Substitutions in a minibinder against a SigE family sigma factor

The target is a SigE family RNA polymerase sigma factor from Streptomycetaceae.

Target sequence: MRQARRDGFGEFAASRSGHLHRSACLLVGGDTRLAEDLVRETLGRMYLRWGRISRVDDPAAYAQTVLVRVFLTHQRRRSPQERPVGELPDAVAPTLLEALGRLAPKDRAVLVLRYWEDRSVEETADAMNTGSAAIRTRTSRALDRLREQLGGDLTAFVDR

Starting binder sequence: MSEQERFIRRLRREARRRVARYRREGHSPGDIAGVVLIFEAMIRSARQGIDDSERELYEYLFLR

The predicted pose of the binder on its target:
């Protein structure tokens, strides 16, 4: 009975750990050790509840929700400090990953869910335990802040 | 053509596909602007030079 409730978890974890790790890297700004820790915690939580989770419509999407919640919980335990804005000179433009790392944790989370995980406003609101209107506002603010962190000229690729 | 140029062409192609899909699905102009910003940033990053781990991250998440 306990064995049956955990059947298939090993295969799921093996198939999903790569994607979870890459999403975690976006969330933590390239801190590989922290990314590994967050994925381990995510999979551990799913393992404990695998009997129920394996029966939902989309366990992979659920794993991404758990990862984001684990990340945000971790960030609350660390008082976020002001990011070192202006540490880079204007002549050295940051990469996307570096600019993401300079955003507040909830701003990073909303962008990862909306644009990397392709989640709707409603799905994102559910994942972050908030309302759709709040997600629309945070998405707009996060994009504005991302543009500020990116700085410099961006080459247009889509004109019309 | 260099590996970098090929990578940038793939990013541009995916950006166009996602923008077209967002328009077809009725996403707001703000949502579309978000897609454009993110792909422009990836293209700039690739032109400036990114390490293999960051390139693999972009490929895994966007070009599949």
């Amino acid at each position: 009975m306990r064995q049956a409730r955990r059947d298939g978890f090993g295969e799921f974890a093996a198939s999903r750990s790569g994607h979870l790790h890459r999403s975690a890297c976006l969330l933590v700004g390239g801190d590989t050790r922290l990314a590994e820790d967050l994925v381990r915690e995510t999979l551990g939580r799913m393992y404990l509840r695998w009997g129920r989770i394996s029966r939902v419509d989309d366990p992979a999407a659920y794993a991404q929700t758990v990862l984001v919640r684990v990340f945000l919980t971790h960030q609350r335990r660390r008082s976020p400090q002001e990011r070192p804005v202006g540490e880079l000179p204007d002549a050295v433009a940051p990469t996307l990953l570096e600019a993401l790392g300079r955003l507040a944790p909830k701003d990073r989370a909303v962008l990862v869910l909306r644009y990397w995980e392709d989640r709707s406003v409603e799905e994102t609101a559910d994942a972050m335990n908030t309302g759709s209107a709040a997600i629309r506002t945070r998405t707009s603010r996060a994009l504005d802040r991302l543009r500020e962190q990116l700085g410099g000229d961006l080459t247009a690729f889509v004109d019309r | 053509m260099s590996e970098q140029e090929r990578f940038i062409r793939r990013l541009r192609r995916e950006a166009r596909r996602r923008v077209a899909r967002y328009r077809r699905e009725g996403h707001s102009p703000g949502d579309i602007a978000g897609v454009v910003l993110i792909f422009e940033a990836m293209i700039r990053s690739a032109r400036q030079g990114i390490d293999d781990s960051e390139r693999e991250l972009y490929e895994y998440l966007f070009l599949r």

All structures and binding outcomes described here are computed predictions, not measurements.

1. The first variant carries F39→Y in binder helix 2, where the phenylalanine only grazes target F157. It comes out ahead of the starting design in the prediction and becomes the running best. Y39 makes no lasting contact with the target. In helix 3, binder L57 gains target C25, binder Y60 gains target L26 and moves its hydrogen bond from the backbone of target H19 to the side chain, and binder L61 leaves target R22 and L26. These distant shifts do not clearly explain the gain.

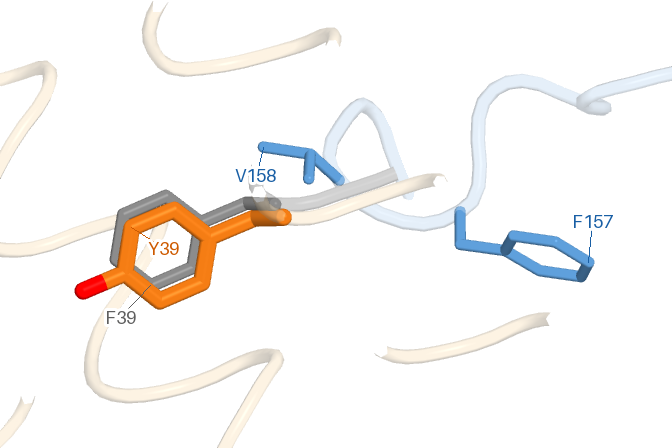
F39→Y near target F157 and V158, with the old side chain in gray, the new one in orange and target residues in blue. Each close-up shows one of several predicted models, with close polar atoms joined by dashes; a bond that most other predictions lack is treated as absent in the text.

2. R16→Q and Y60→F are made together. R16, in helix 1, brushes target F157 and V158, while Y60 hydrogen-bonds to target H19 and E117 and lies against H19, R22, L26 and W116. The prediction puts the variant level with the running best, and neither substitution is kept. Q16 still brushes V158. F60 retains the ring contacts and adds target S23 without forming the hydrogen bonds, which suggests that the tyrosine hydroxyl is dispensable.

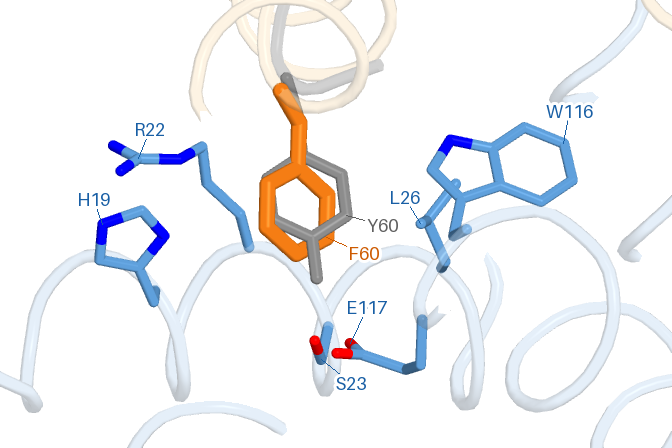
Y60→F with target H19, R22, S23, L26, W116 and E117.

3. A15→L enlarges a helix 1 residue that lightly meets target V158, and R47→W replaces a helix 2 residue with no persistent partner in this model. The pair comes out behind in the prediction and is dropped. L15 finds no stable contact, whereas W47 rests against target F157 and R160 and hydrogen-bonds to the F157 backbone. Binder R12, E40 and I43 gain target V158, but binder S45 and Q48 lose their hold on the target's A93–L96 stretch. Added contact with the C-terminal tail may come at the expense of that stretch, although the cost cannot be assigned to either substitution.

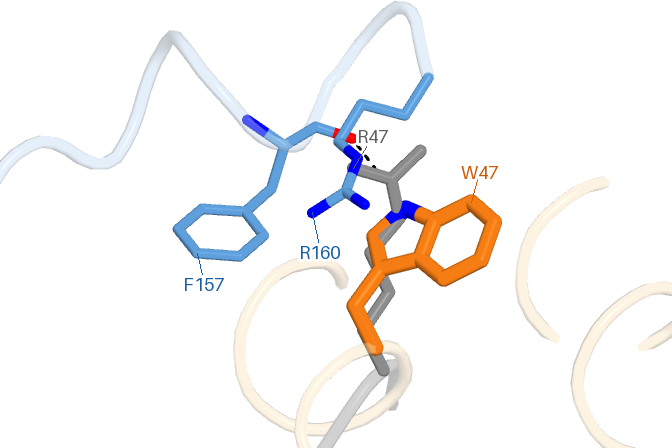
R47→W with target F157 and R160.

4. The next variant combines S45→D with R64→H. S45, in helix 2, sits against target T95 and hydrogen-bonds to the backbone of L96; the terminal R64 has no regular partner. In the prediction this variant comes out ahead, so both substitutions join Y39 in the running best. D45 keeps the serine's contacts and H64 stays free, while hydrogen bonds from binder R44, Q48 and E54 to target G151, A93 and T95, respectively, disappear. A carboxylate is a good acceptor for backbone amides near the start of a helix, where L96 lies. That may help, but the two substitutions are not tested separately.

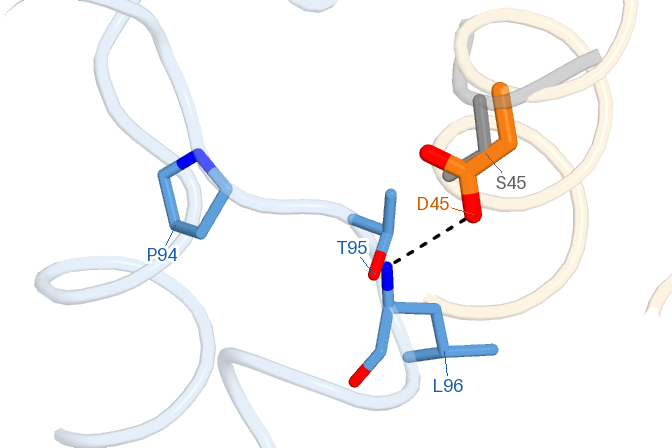
S45→D with target P94, T95 and L96.

5. F62→M alters a helix 3 residue that has no sustained target contact in the running best. The variant comes out even in the prediction and is not retained. M62 is equally disengaged; elsewhere, binder E40 gains target L154 and binder L57 loses target C25. An aromatic ring appears unnecessary at position 62.

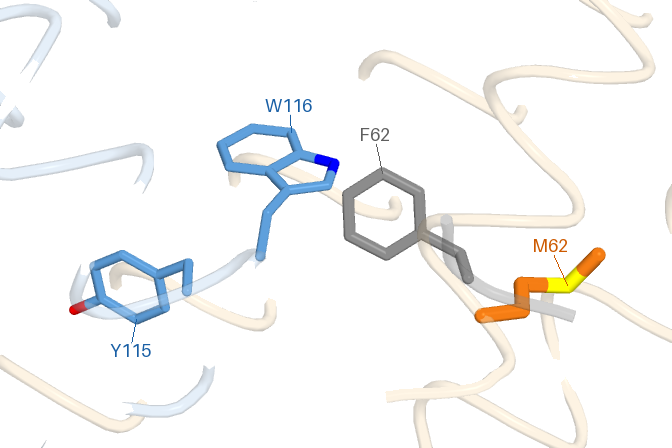
F62→M near target Y115 and W116.

6. Helix 1 receives R12→E and E14→A. R12 donates a hydrogen bond to the backbone of target F157, and E14 has no consistent contact. Predicted binding is essentially unchanged, and the running best stands. Neither new residue engages the target, though binder E40 again reaches target L154. The bond from R12 to the tail therefore seems to contribute little.

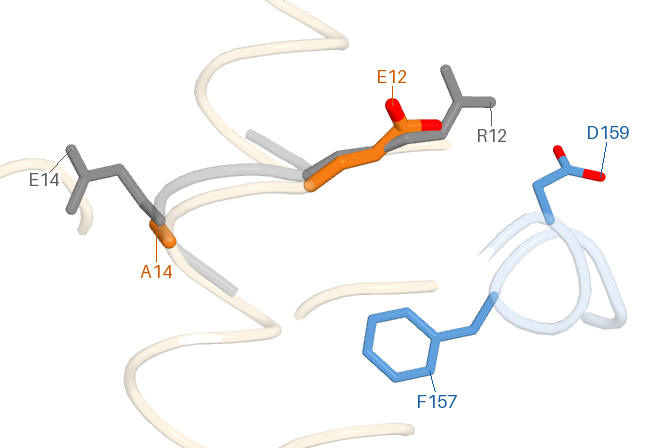
R12→E and E14→A near target F157 and D159.

7. R16→M is paired with L37→F. R16 skims target D159 and R160, while L37, in helix 2, nestles against L146, R147 and L150 of a target helix. This variant comes out far behind in the prediction and is discarded. M16 lies against target F157 and V158, and F37 keeps the leucine's partners and adds L154. However, binder D31 loses its backbone hydrogen bond to target Y115, and binder A41 and L57 lose target L150 and C25. The larger ring plausibly props helix 2 away from its seat, though M16 may share responsibility.

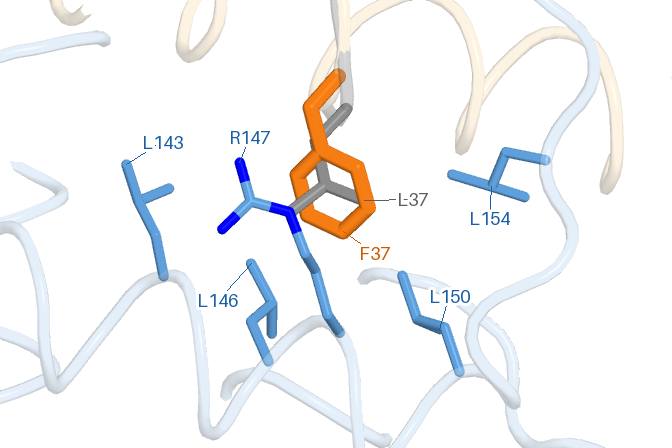
L37→F with target L143, L146, R147, L150 and L154.

8. Two helix 3 leucines change, L57→W and L61→Q. L57 contacts target R22, C25 and L97, and L61 leans on target W116. The prediction places the variant behind the running best, and it is set aside. W57 keeps R22 and C25 but loses L97, Q61 remains against W116, and binder Y58 comes away from target L96. Either the bulk of tryptophan or the polarity of glutamine could disturb this largely nonpolar patch.

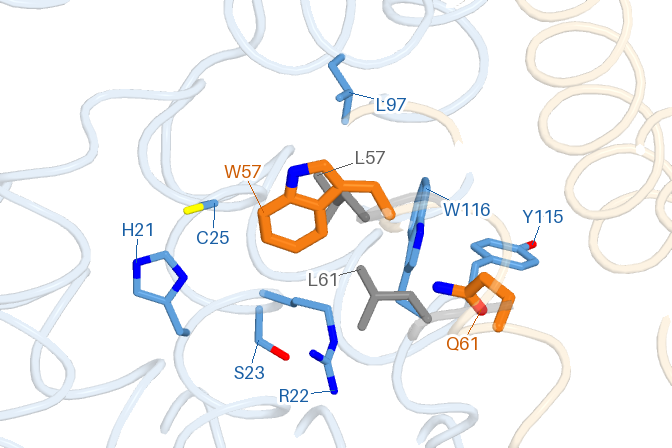
L57→W and L61→Q with target H21, R22, S23, C25, L97, Y115 and W116.

9. F62→L places an aliphatic side chain where the phenylalanine makes no lasting target contact. The result is a tie in the prediction, so F62 stays. L62 does not engage the target either, and the only addition is a contact between binder H64 and target H19. Together with variant 5, this suggests that position 62 accepts various hydrophobic residues.

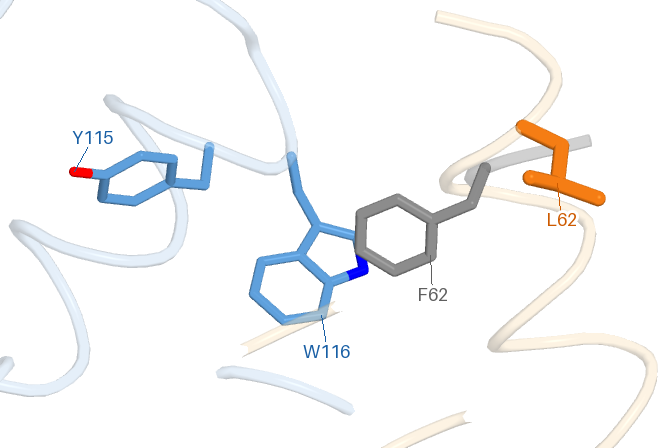
F62→L near target Y115 and W116.

10. R12→N accompanies L37→Y, replacing the hydrogen-bond donor to the target F157 backbone and the leucine seated against target L146, R147 and L150. By a wide margin, the variant comes out behind in the prediction, and it is not kept. N12 only grazes F157 and V158. Y37 retains the leucine's contacts, adds L154 and hydrogen-bonds to the backbone of target G151. As in variant 7, binder D31 loses its bond to target Y115 and binder A41 loses target L150. Because R12 was replaced without cost in variant 6, the repeated pattern points to an aromatic ring being too large at position 37.

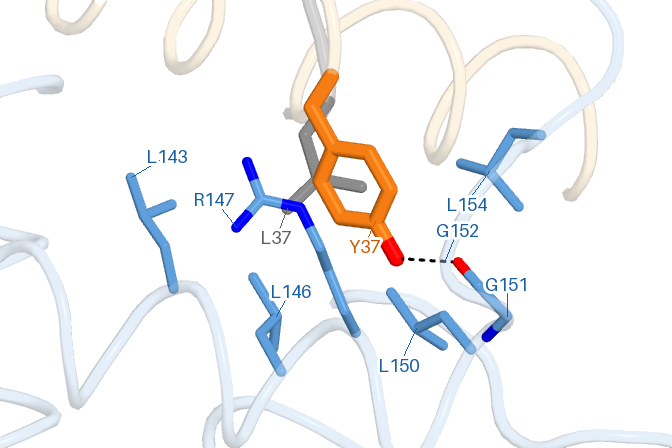
L37→Y with target L143, L146, R147, L150, G151, G152 and L154.

11. Helix 2 takes D31→R and E40→P. D31 forms a salt bridge with target R114 and a backbone hydrogen bond to Y115, while E40 loosely borders the target's L154–V158 stretch. The combination comes out far behind in the prediction and is rejected. R31 pairs with target D118 and bonds to the R119 backbone, but it also brings a positive charge close to R114. P40 touches target F157. Binder R18 loses its salt bridge to D118, and binder V35 leaves Y115. Charge repulsion and distortion of the helix by proline are both credible causes.

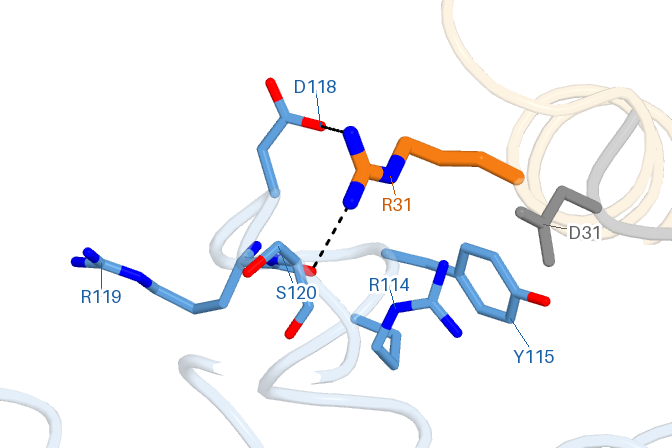
D31→R with target R114, Y115, D118, R119 and S120.

12. E40→A alone shortens the side chain that skirts target L154–V158. It comes out neither ahead nor behind in the prediction, and E40 is retained. A40 touches target L154, binder R44 gains target F157, and binder Y60 bonds to target G18 and H21. Binder R18 loses target D118, and binder L57 loses target R22 and C25. Glutamate is apparently not required here, but since alanine favors helices, this does not clear proline of a role in variant 11.

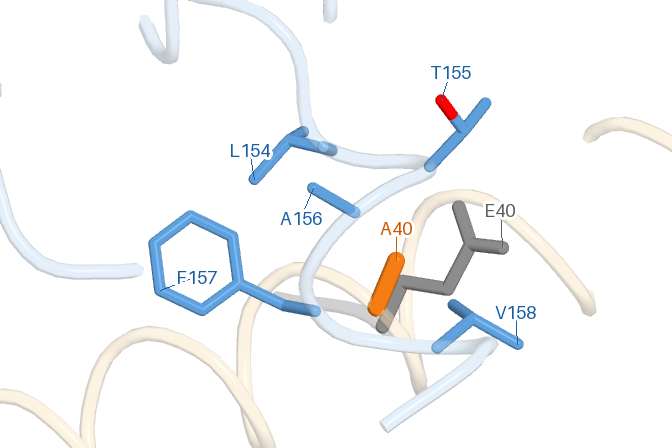
E40→A with target L154, T155, A156, F157 and V158.

13. Y39→F reverses the first substitution, at a tyrosine that now brushes target V158. The prediction rates it about equal to the running best, which keeps Y39. F39 grazes target F157, with no other contact changing. The advantage seen in variant 1 may therefore be marginal or dependent on the surrounding sequence.

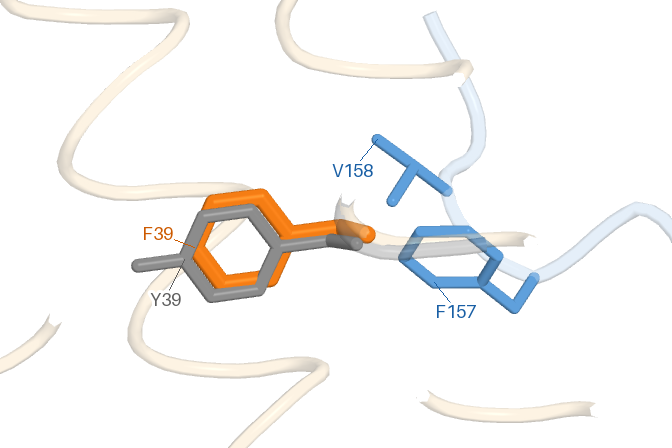
Y39→F near target F157 and V158.

14. R12→E is tried with R44→L. R12 bonds to the target F157 backbone, while R44, in helix 2, hydrogen-bonds to the backbones of target P94 and L150 and lies along L154. In the prediction the variant comes out far behind, leaving the running best in place. E12 merely skims F157, and L44 keeps L154 but cannot form the hydrogen bonds. Binder L57 also loses target R22 and C25, and binder Y58 loses target L96. R12→E was tolerated in variant 6, so the likely cause is removal of the arginine that bridges two separate segments of the target.

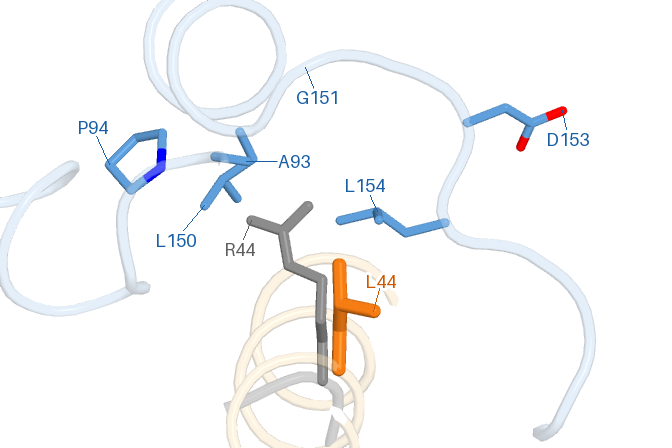
R44→L with target A93, P94, L150, G151, D153 and L154.

15. Y60→Q removes the helix 3 ring that rests on target H19 and R22. The variant comes out level in the prediction and is not adopted. Q60 keeps R22 and gives up H19. With variant 2, this implies that neither the hydroxyl nor the ring is essential.

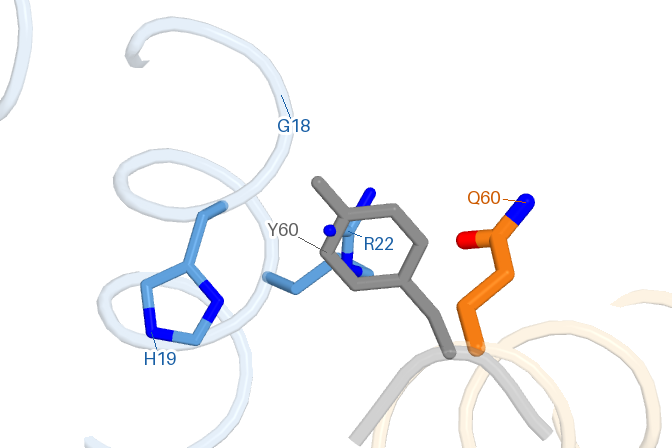
Y60→Q with target G18, H19 and R22.

16. I43→V trims a helix 2 side chain that contacts target F157. No real difference emerges in the prediction, and I43 remains. V43 still meets F157, and binder E40 gains target A156. The smaller branched residue seems sufficient for this contact.

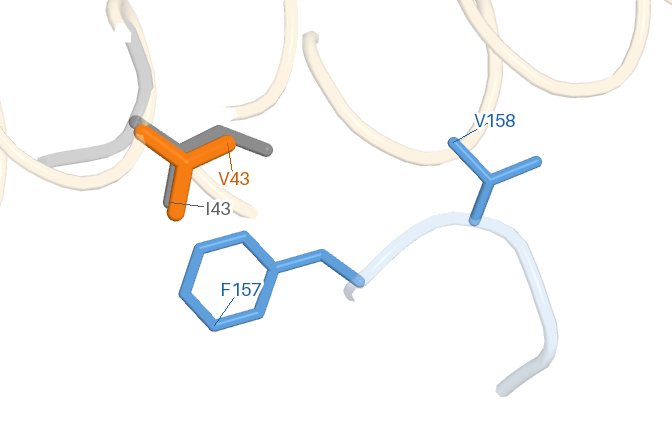
I43→V with target F157 and V158.

The best design overall is variant 4, which carries F39→Y, S45→D and R64→H. It comes out ahead of the starting design in the prediction, and its interface is modelled with confidence.

Final binder sequence: MSEQERFIRRLRREARRRVARYRREGHSPGDIAGVVLIYEAMIRDARQGIDDSERELYEYLFLH

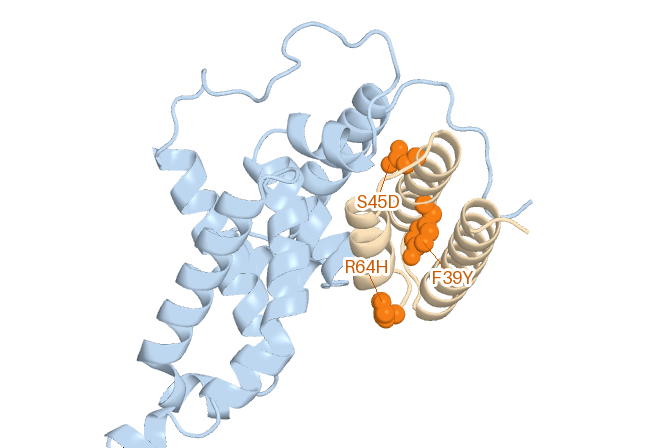
The final complex, with the target in pale blue, the binder in pale orange and side chains that differ from the start as orange spheres.

Against this target, the predictions favor a closely fitted helix 2 with a nonpolar face and well-placed polar anchors. Binder position 37 suits leucine against target L146, R147 and L150. Position 44 suits arginine, which links the target P94 and L150 backbones. The best design also has aspartate at 31, opposite target R114, and at 45, by the target L96 backbone, although neither was tested alone. In helix 3, the predictions favor keeping leucines at 57 and 61, facing target C25, L97 and W116. Binder V35, I38, A41, M42 and Y58 complete the hydrophobic surface, and binder R18, R21 and Y22 engage target D118, but these positions were never varied.

Binder positions 12, 14, 16, 40, 43, 60 and 62 each tolerate at least one replacement, and extra contact with the target's tail brings no predicted benefit by itself. The predictions argue most strongly against aromatic residues at 37, leucine in place of R44, and arginine at 31 combined with proline at 40. They also disfavor the pairs L15 with W47 and W57 with Q61. In these models, added contacts count for less than preserving the fit of helix 2 and its anchors.